User: A phenylalanine in a loop of bacterial thymidylate kinase stands out at the site where this minibinder is modelled to sit.

The target: MKEKGCLVFFCGKMGAGKSTQAKQMAEKRNAVLLSEDVWLAELYPNLILSFKDYLTYSARLKPLIREHVQNILSTGTNVVMDFPANTVVQRKWFLSLVAAINAPHEFFYLEVSDEQCLKRIAQRRKEEPTRAAFDTESVFHQVTKYFEVPTLEEGLNWRD

The starting binder: SIDQEYLARQRELAPEAIELFEKLEKDPDNPELQEDYQEVSDEFFRLAFRILHRHRLSITQAAFALFAFFENAPEVLFEIIDGIEEIVQ

The two are predicted to dock like this:
């Protein structure tokens, strides 16, 4: 029986600390870390100038990343993905990826109160002024309208 | 600088977008208002993305802000302008 690597992914509101946790988990698990932001920036420099562009290039990227991750996991190497997973549809994409090769996964819900998320956003604005344009309370509230709390019926392997 | 030219244009576009949004609230099925609002909004965010690319900043957060804007939150434009001023000054 060939042991496969574990896929790790995260759900959490803006300001919950997903990117920080992804980096820490990748180090802890000796895993390959993949970040959507890094891939889009390197593959499509200066091409994402609209939400439609983001959707187009993100959708183009996903089949390649799916196969790449499945190949990595098949070698027994762990993968941490810093990719969006805040909706049921997004989480289903991750679940289908591992199910197709019968690989294990670990899911982390970064359950942080809105108040604490907003405090972290405010602190990041001070520490990283270049984030100020889009790291705001108004953006938090609007994006949070589309946040779908994960449920046990989704078949996620919840970890603390 | 090119960043200052982009920012100056955004300062012109934001109040225009808000005026069009207010007109759309009163006449939501008007196709001319819908098209005008889309054009002004698209130009504003195109300039924002160009500044982000020039400064090698995250594009994913900008995409989600645009999504929030299209869901009727035009006040985000003023917050985006304030943040861009920090970047270019």
């Amino acid at each position: 029986m060939k042991e496969k690597g574990c896929l790790v992914f995260f759900c959490g509101k803006m300001g919950a600390g997903k990117s920080t946790q992804a980096k820490q988990m990748a180090e802890k698990r000796n895993a390959v870390l993949l970040s959507e932001d890094v891939w889009l920036a390197e593959l499509y420099p200066n091409l994402i100038l609209s939400f439609k562009d983001y959707l187009t290039y993100s959708a183009r990227l996903k089949p390649l990343i799916r196969e790449h991750v499945q190949n990595i996991l098949s070698t027994g190497t762990n993968v941490v993905m810093d990719f969006p997973a805040n909706t049921v549809v997004q989480r289903k994409w991750f679940l289908s990826l591992v199910a197709a090769i019968n690989a294990p996964h670990e899911f982390f819900y970064l359950e942080v109160s809105d108040e604490q998320c907003l405090k972290r956003i405010a602190q990041r604005r001070k520490e990283e002024p270049t984030r100020a344009a889009f790291d705001t309370e108004s953006v938090f509230h609007q994006v949070t309208k589309y946040f779908e709390v994960p449920t046990l019926e989704e078949g996620l392997n919840w970890r603390d | 600088s090119i960043d200052q030219e982009y920012l100056a244009r955004q300062r012109e576009l934001a109040p225009e977008a808000i005026e069009l949004f207010e007109k759309l609230e009163k006449d939501p099925d008007n196709p001319e208002l819908q098209e005008d609002y889309q054009e002004v909004s698209d130009e504003f965010f195109r300039l924002a993305f160009r500044i982000l690319h020039r400064h090698r900043l995250s594009i994913t957060q900008a995409a989600f802000a645009l999504f929030a804007f299209f869901e009727n939150a035009p006040e985000v434009l003023f917050e985006i302008i304030d943040g861009i001023e920090e970047i270019v000054q």

How do they meet?

Advisor: That phenylalanine is the target's F134, surrounded by binder residues L52, Q61, A62, A65 and I80. The binder's helix 2 follows the target loop from N46 to S50, helix 3 reaches target D37, F51 and Y146, and helix 4 meets target T130, T136 and S138. All structures and binding changes here come from computation on predicted complexes, not from measurement.

User: What does Q61V do in the binder's helix 3?

Advisor: Predicted affinity decreases. Glutamine rests against target F134, while the valine variant cannot be placed reliably on the target. A short, branched side chain may lack the reach or polarity needed here.

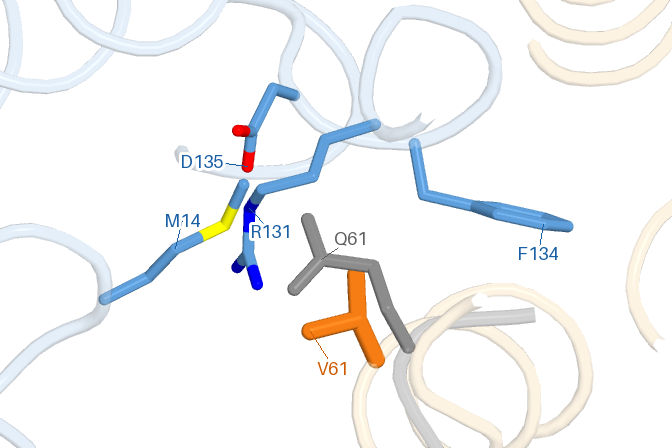
Q61V, with the old side chain gray, the new one orange, and target M14, R131, F134 and D135 blue. These views use one predicted model apiece and draw its polar contacts as dashes; the text follows the consensus of the predictions, so the two can differ.

User: And F67L, further along that helix?

Advisor: The variant is less likely to bind than the start, by the model. Phenylalanine lies against target F51 and Y146, and leucine yields no dependable complex. Those aromatic neighbors may prefer a flat ring.

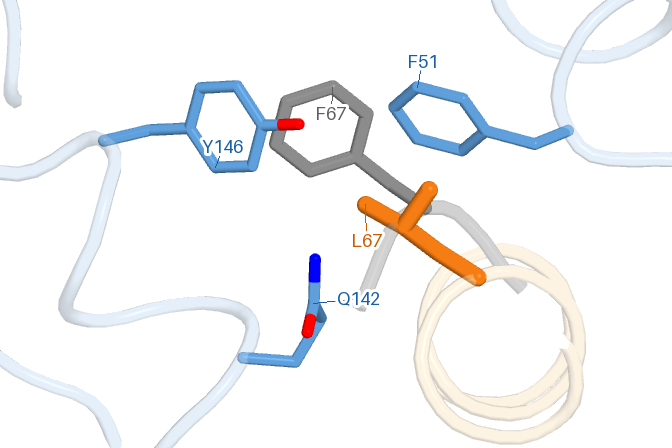
F67L beside target F51, Q142 and Y146.

User: What about H53M in helix 2?

Advisor: It is expected to reduce affinity. Histidine touches target N46 and hydrogen-bonds to the backbone of target I48. Methionine is poorly suited to that bond, which may be why the binder's placement becomes uncertain.

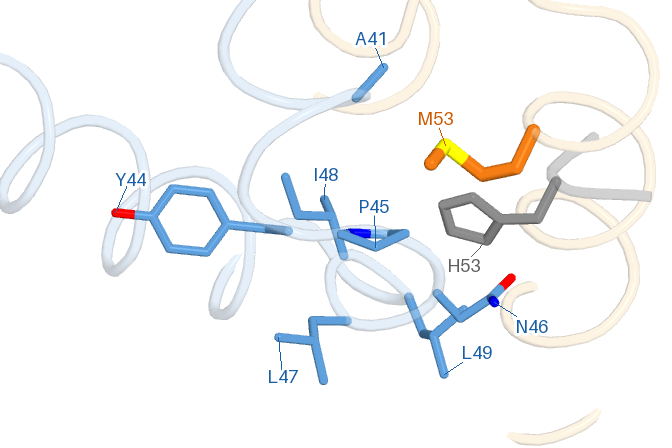
H53M near target N46, L47 and I48.

User: How does E79Y fare in helix 4?

Advisor: Predicted affinity falls, so the start remains the best design so far. Glutamate hydrogen-bonds to target T136 and S138, whereas tyrosine gives no trustworthy arrangement. Its bulky ring probably cannot stand in for a carboxylate beside these hydroxyl groups.

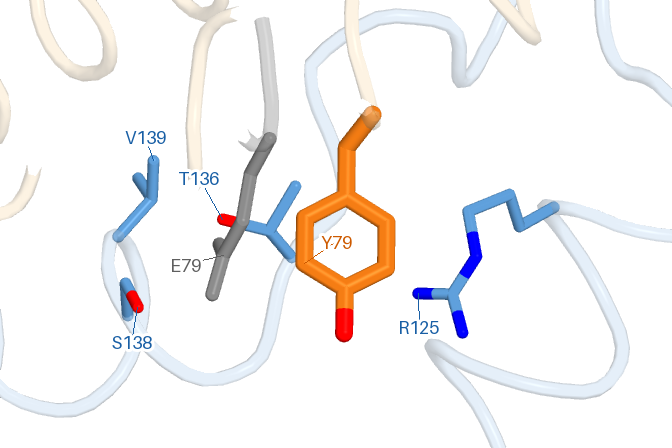
E79Y with target T136, S138 and V139.

User: What happens with I87A, also in helix 4?

Advisor: Predicted affinity increases greatly, and this becomes the best design so far. Both side chains touch target T130. Elsewhere, binder F45 gains target S50 and F51, and binder R46 forms a backbone hydrogen bond with target L49, while binder L66 and E71 lose contacts. The smaller residue may let the binder settle differently.

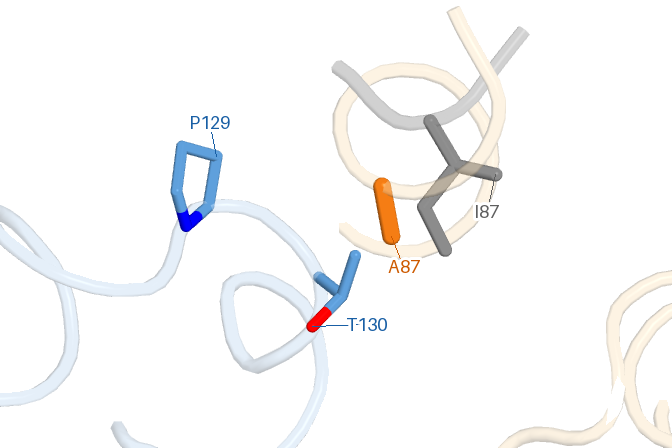
I87A next to target P129 and T130.

User: With I87A carried forward, what does F67H do?

Advisor: Predicted affinity is about the same, so it is not kept. Histidine retains target F51 but loses Y146, and binder L66 picks up target F134. Together with the leucine trial, made before I87A, this suggests that an aromatic ring matters here.

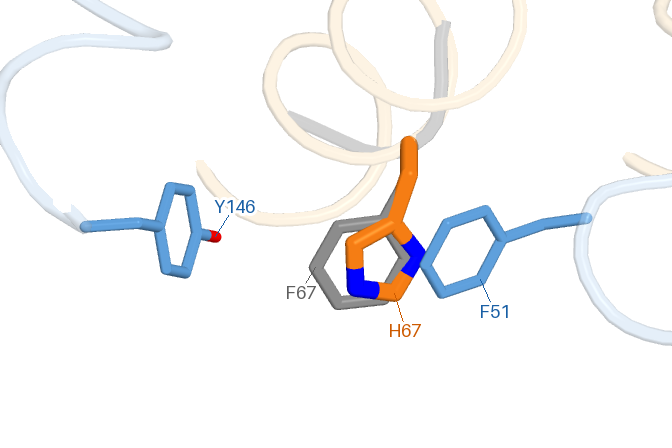
F67H alongside target F51 and Y146.

User: And H53F?

Advisor: By the model, binding becomes less likely. Phenylalanine touches target P45 and N46 but gives up target I48, including the backbone hydrogen bond. As with methionine, hydrophobic bulk seems a poor substitute for histidine's polar ring.

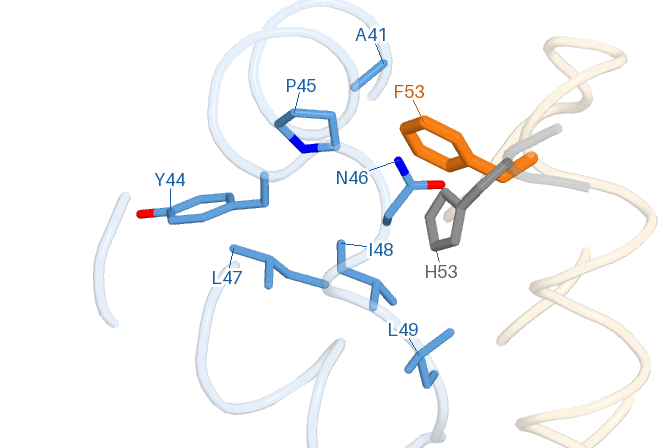
H53F with target P45, N46 and I48.

User: What about A68I in helix 3?

Advisor: Predicted affinity drops sharply. Isoleucine adds target V143 to alanine's partners, Q142 and Y146. However, binder F67 loses target Y146 and binder Q61 loses a hydrogen bond to target R131, suggesting that the extra volume displaces the helix.

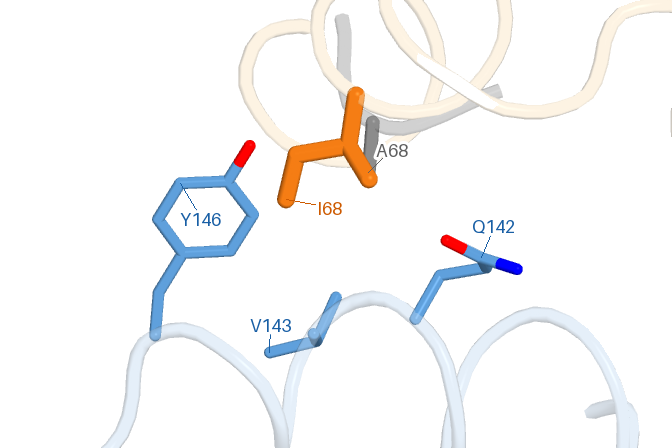
A68I among target Q142, V143 and Y146.

User: How does A68V compare with the best design so far?

Advisor: It is expected to reduce affinity, though less than isoleucine. Valine keeps target Q142 and Y146, and binder F64 gains contacts, but binder Q61 loses hydrogen bonds to target R131 and the F134 backbone. Both branched replacements appear too large.

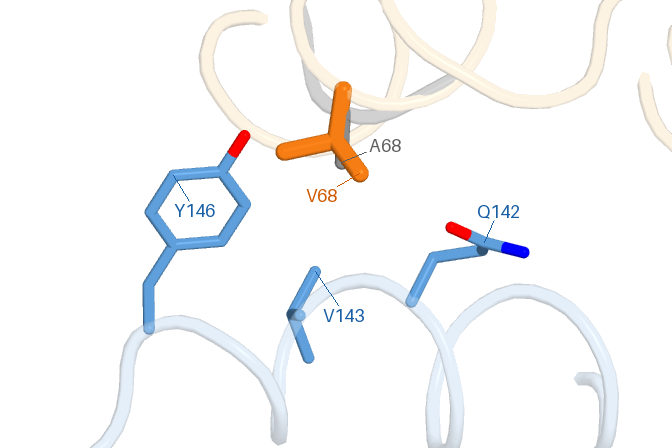
A68V among target Q142, V143 and Y146.

User: What does A65W do, a turn earlier?

Advisor: The variant is far less likely to bind, by the model. Alanine nestles against target F134 and V139, and with tryptophan no reliable complex emerges. There is probably no room for so large a ring.

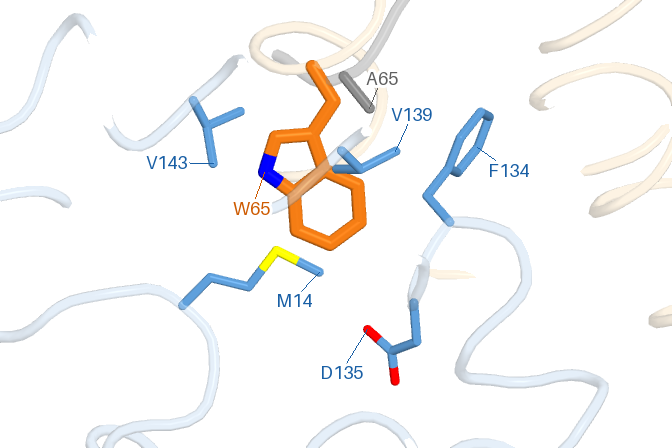
A65W near target F134, D135 and V139.

User: And N72G, at the end of helix 3?

Advisor: Predicted affinity decreases greatly. Asparagine hydrogen-bonds to target Y146, whereas glycine makes no lasting contact. Some packing appears elsewhere, but binder F45 and R46 lose the contacts that came with I87A. Glycine's flexibility may add to the cost of the missing bond.

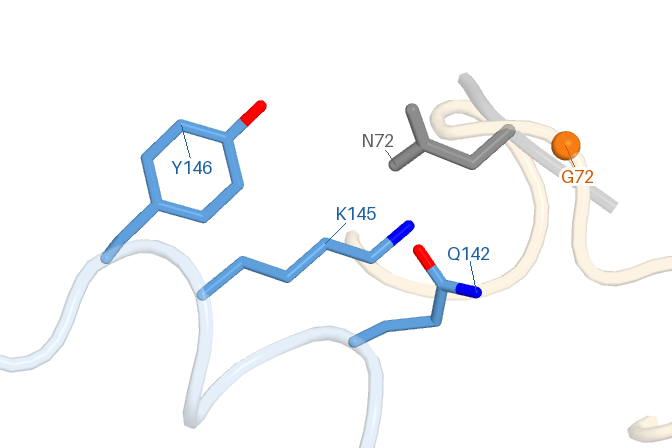
N72G beside target Q142, K145 and Y146.

User: How does E86M fare in helix 4?

Advisor: Expected affinity hardly changes, and glutamate stays. Methionine keeps the contact with target A132 but loses the salt bridge to target R125, so that charge pair seems to contribute little.

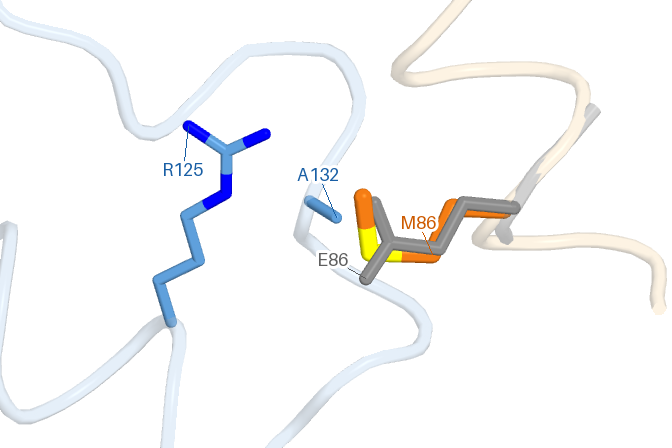
E86M with target R125 and A132.

User: What about A73L, in the loop after helix 3?

Advisor: It is expected to reduce affinity severely. Alanine only grazes target Q142, yet leucine leaves the binder's position in doubt. That slight contact does not explain the loss, though the turn itself may need a small residue.

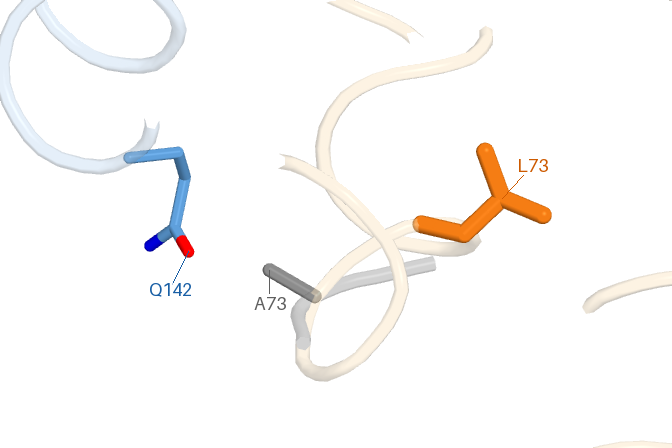
A73L next to target Q142.

User: What happens with F45Q in helix 2?

Advisor: It is expected to enhance affinity greatly, and it joins I87A in the best design so far. Phenylalanine lies against target S50 and F51, while glutamine keeps S50 and hydrogen-bonds to the F51 backbone. An amide may suit this backbone edge better than a nonpolar ring. Binder I84 also gains target F134, although binder T60 and Q61 give up hydrogen bonds.

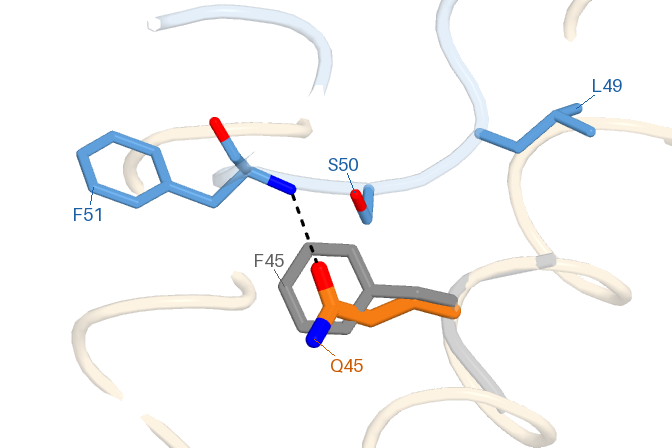
F45Q alongside target L49, S50 and F51.

User: Starting from F45Q/I87A, what does E86R do?

Advisor: The variant is about as likely to bind, by the model, and is not carried forward. Arginine loses the salt bridge to target R125 and finds no consistent partner. Tolerance of both methionine and a reversed charge suggests a peripheral position.

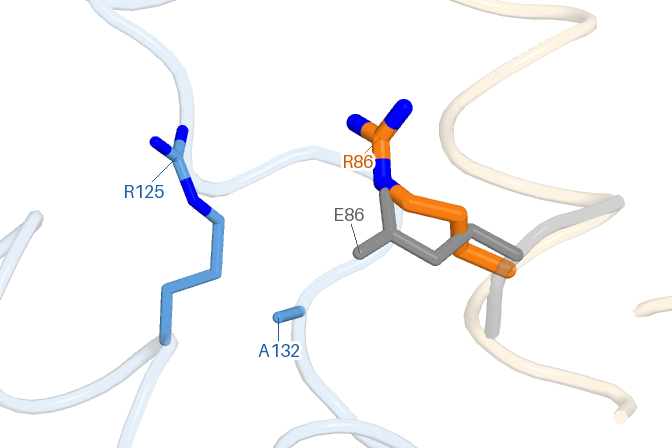
E86R with target R125 and A132.

User: And F69V in helix 3?

Advisor: Predicted affinity increases, and the replacement is kept. Phenylalanine spans target S138, V139 and Q142, while valine touches only Q142. Binder T60 gains hydrogen bonds to target E36 and D37, and binder F64 reaches target P84, though binder Q61 and A65 lose some contact. Less bulk may let the start of the helix seat better.

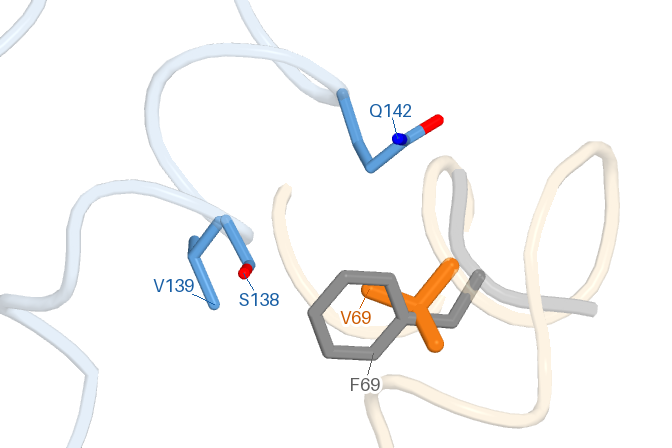
F69V near target S138, V139 and Q142.

User: Which design ranks highest overall?

Advisor: F45Q/F69V/I87A, which by the model is far more likely to bind than the start.

Its sequence: SIDQEYLARQRELAPEAIELFEKLEKDPDNPELQEDYQEVSDEFQRLAFRILHRHRLSITQAAFALFAVFENAPEVLFEIIDGIEEAVQ

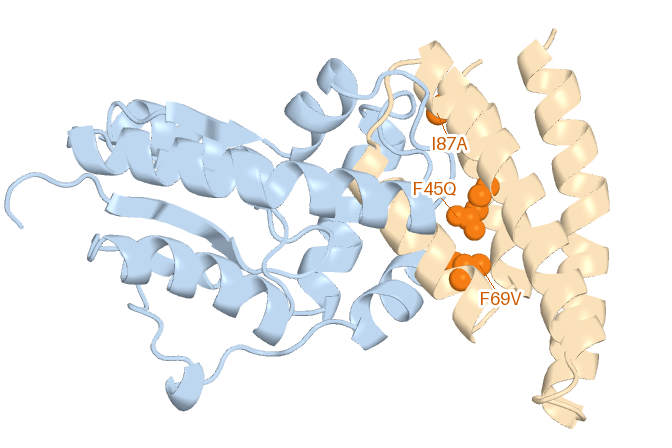
The whole complex, with the target pale blue, the binder pale orange, and the F45Q/F69V/I87A side chains as orange spheres.

User: What does this target want from a binder?

Advisor: The predictions favor a mostly nonpolar cradle for target F134, formed by binder L52, Q61, A62, A65, I80 and I84. They also favor aromatic rings at binder 64 and 67 against target F51.

Polar groups anchor that packing. Binder Q45 and H53 bond to the target backbone at F51 and I48, binder S58 and T60 to target D37, and binder Q61 to target D135. Binder N72 bonds to target Y146, and binder E79 to target T136 and S138. Binder position 86 tolerates changes of charge.

Elsewhere the predictions favor compact side chains on the binder: alanine at 65, 68, 73 and 87, and valine over phenylalanine at 69. They argue against enlarging those alanines, putting leucine at 67 or glycine at 72, and trading the polar residues at 45, 53, 61 and 79 for more hydrophobic ones.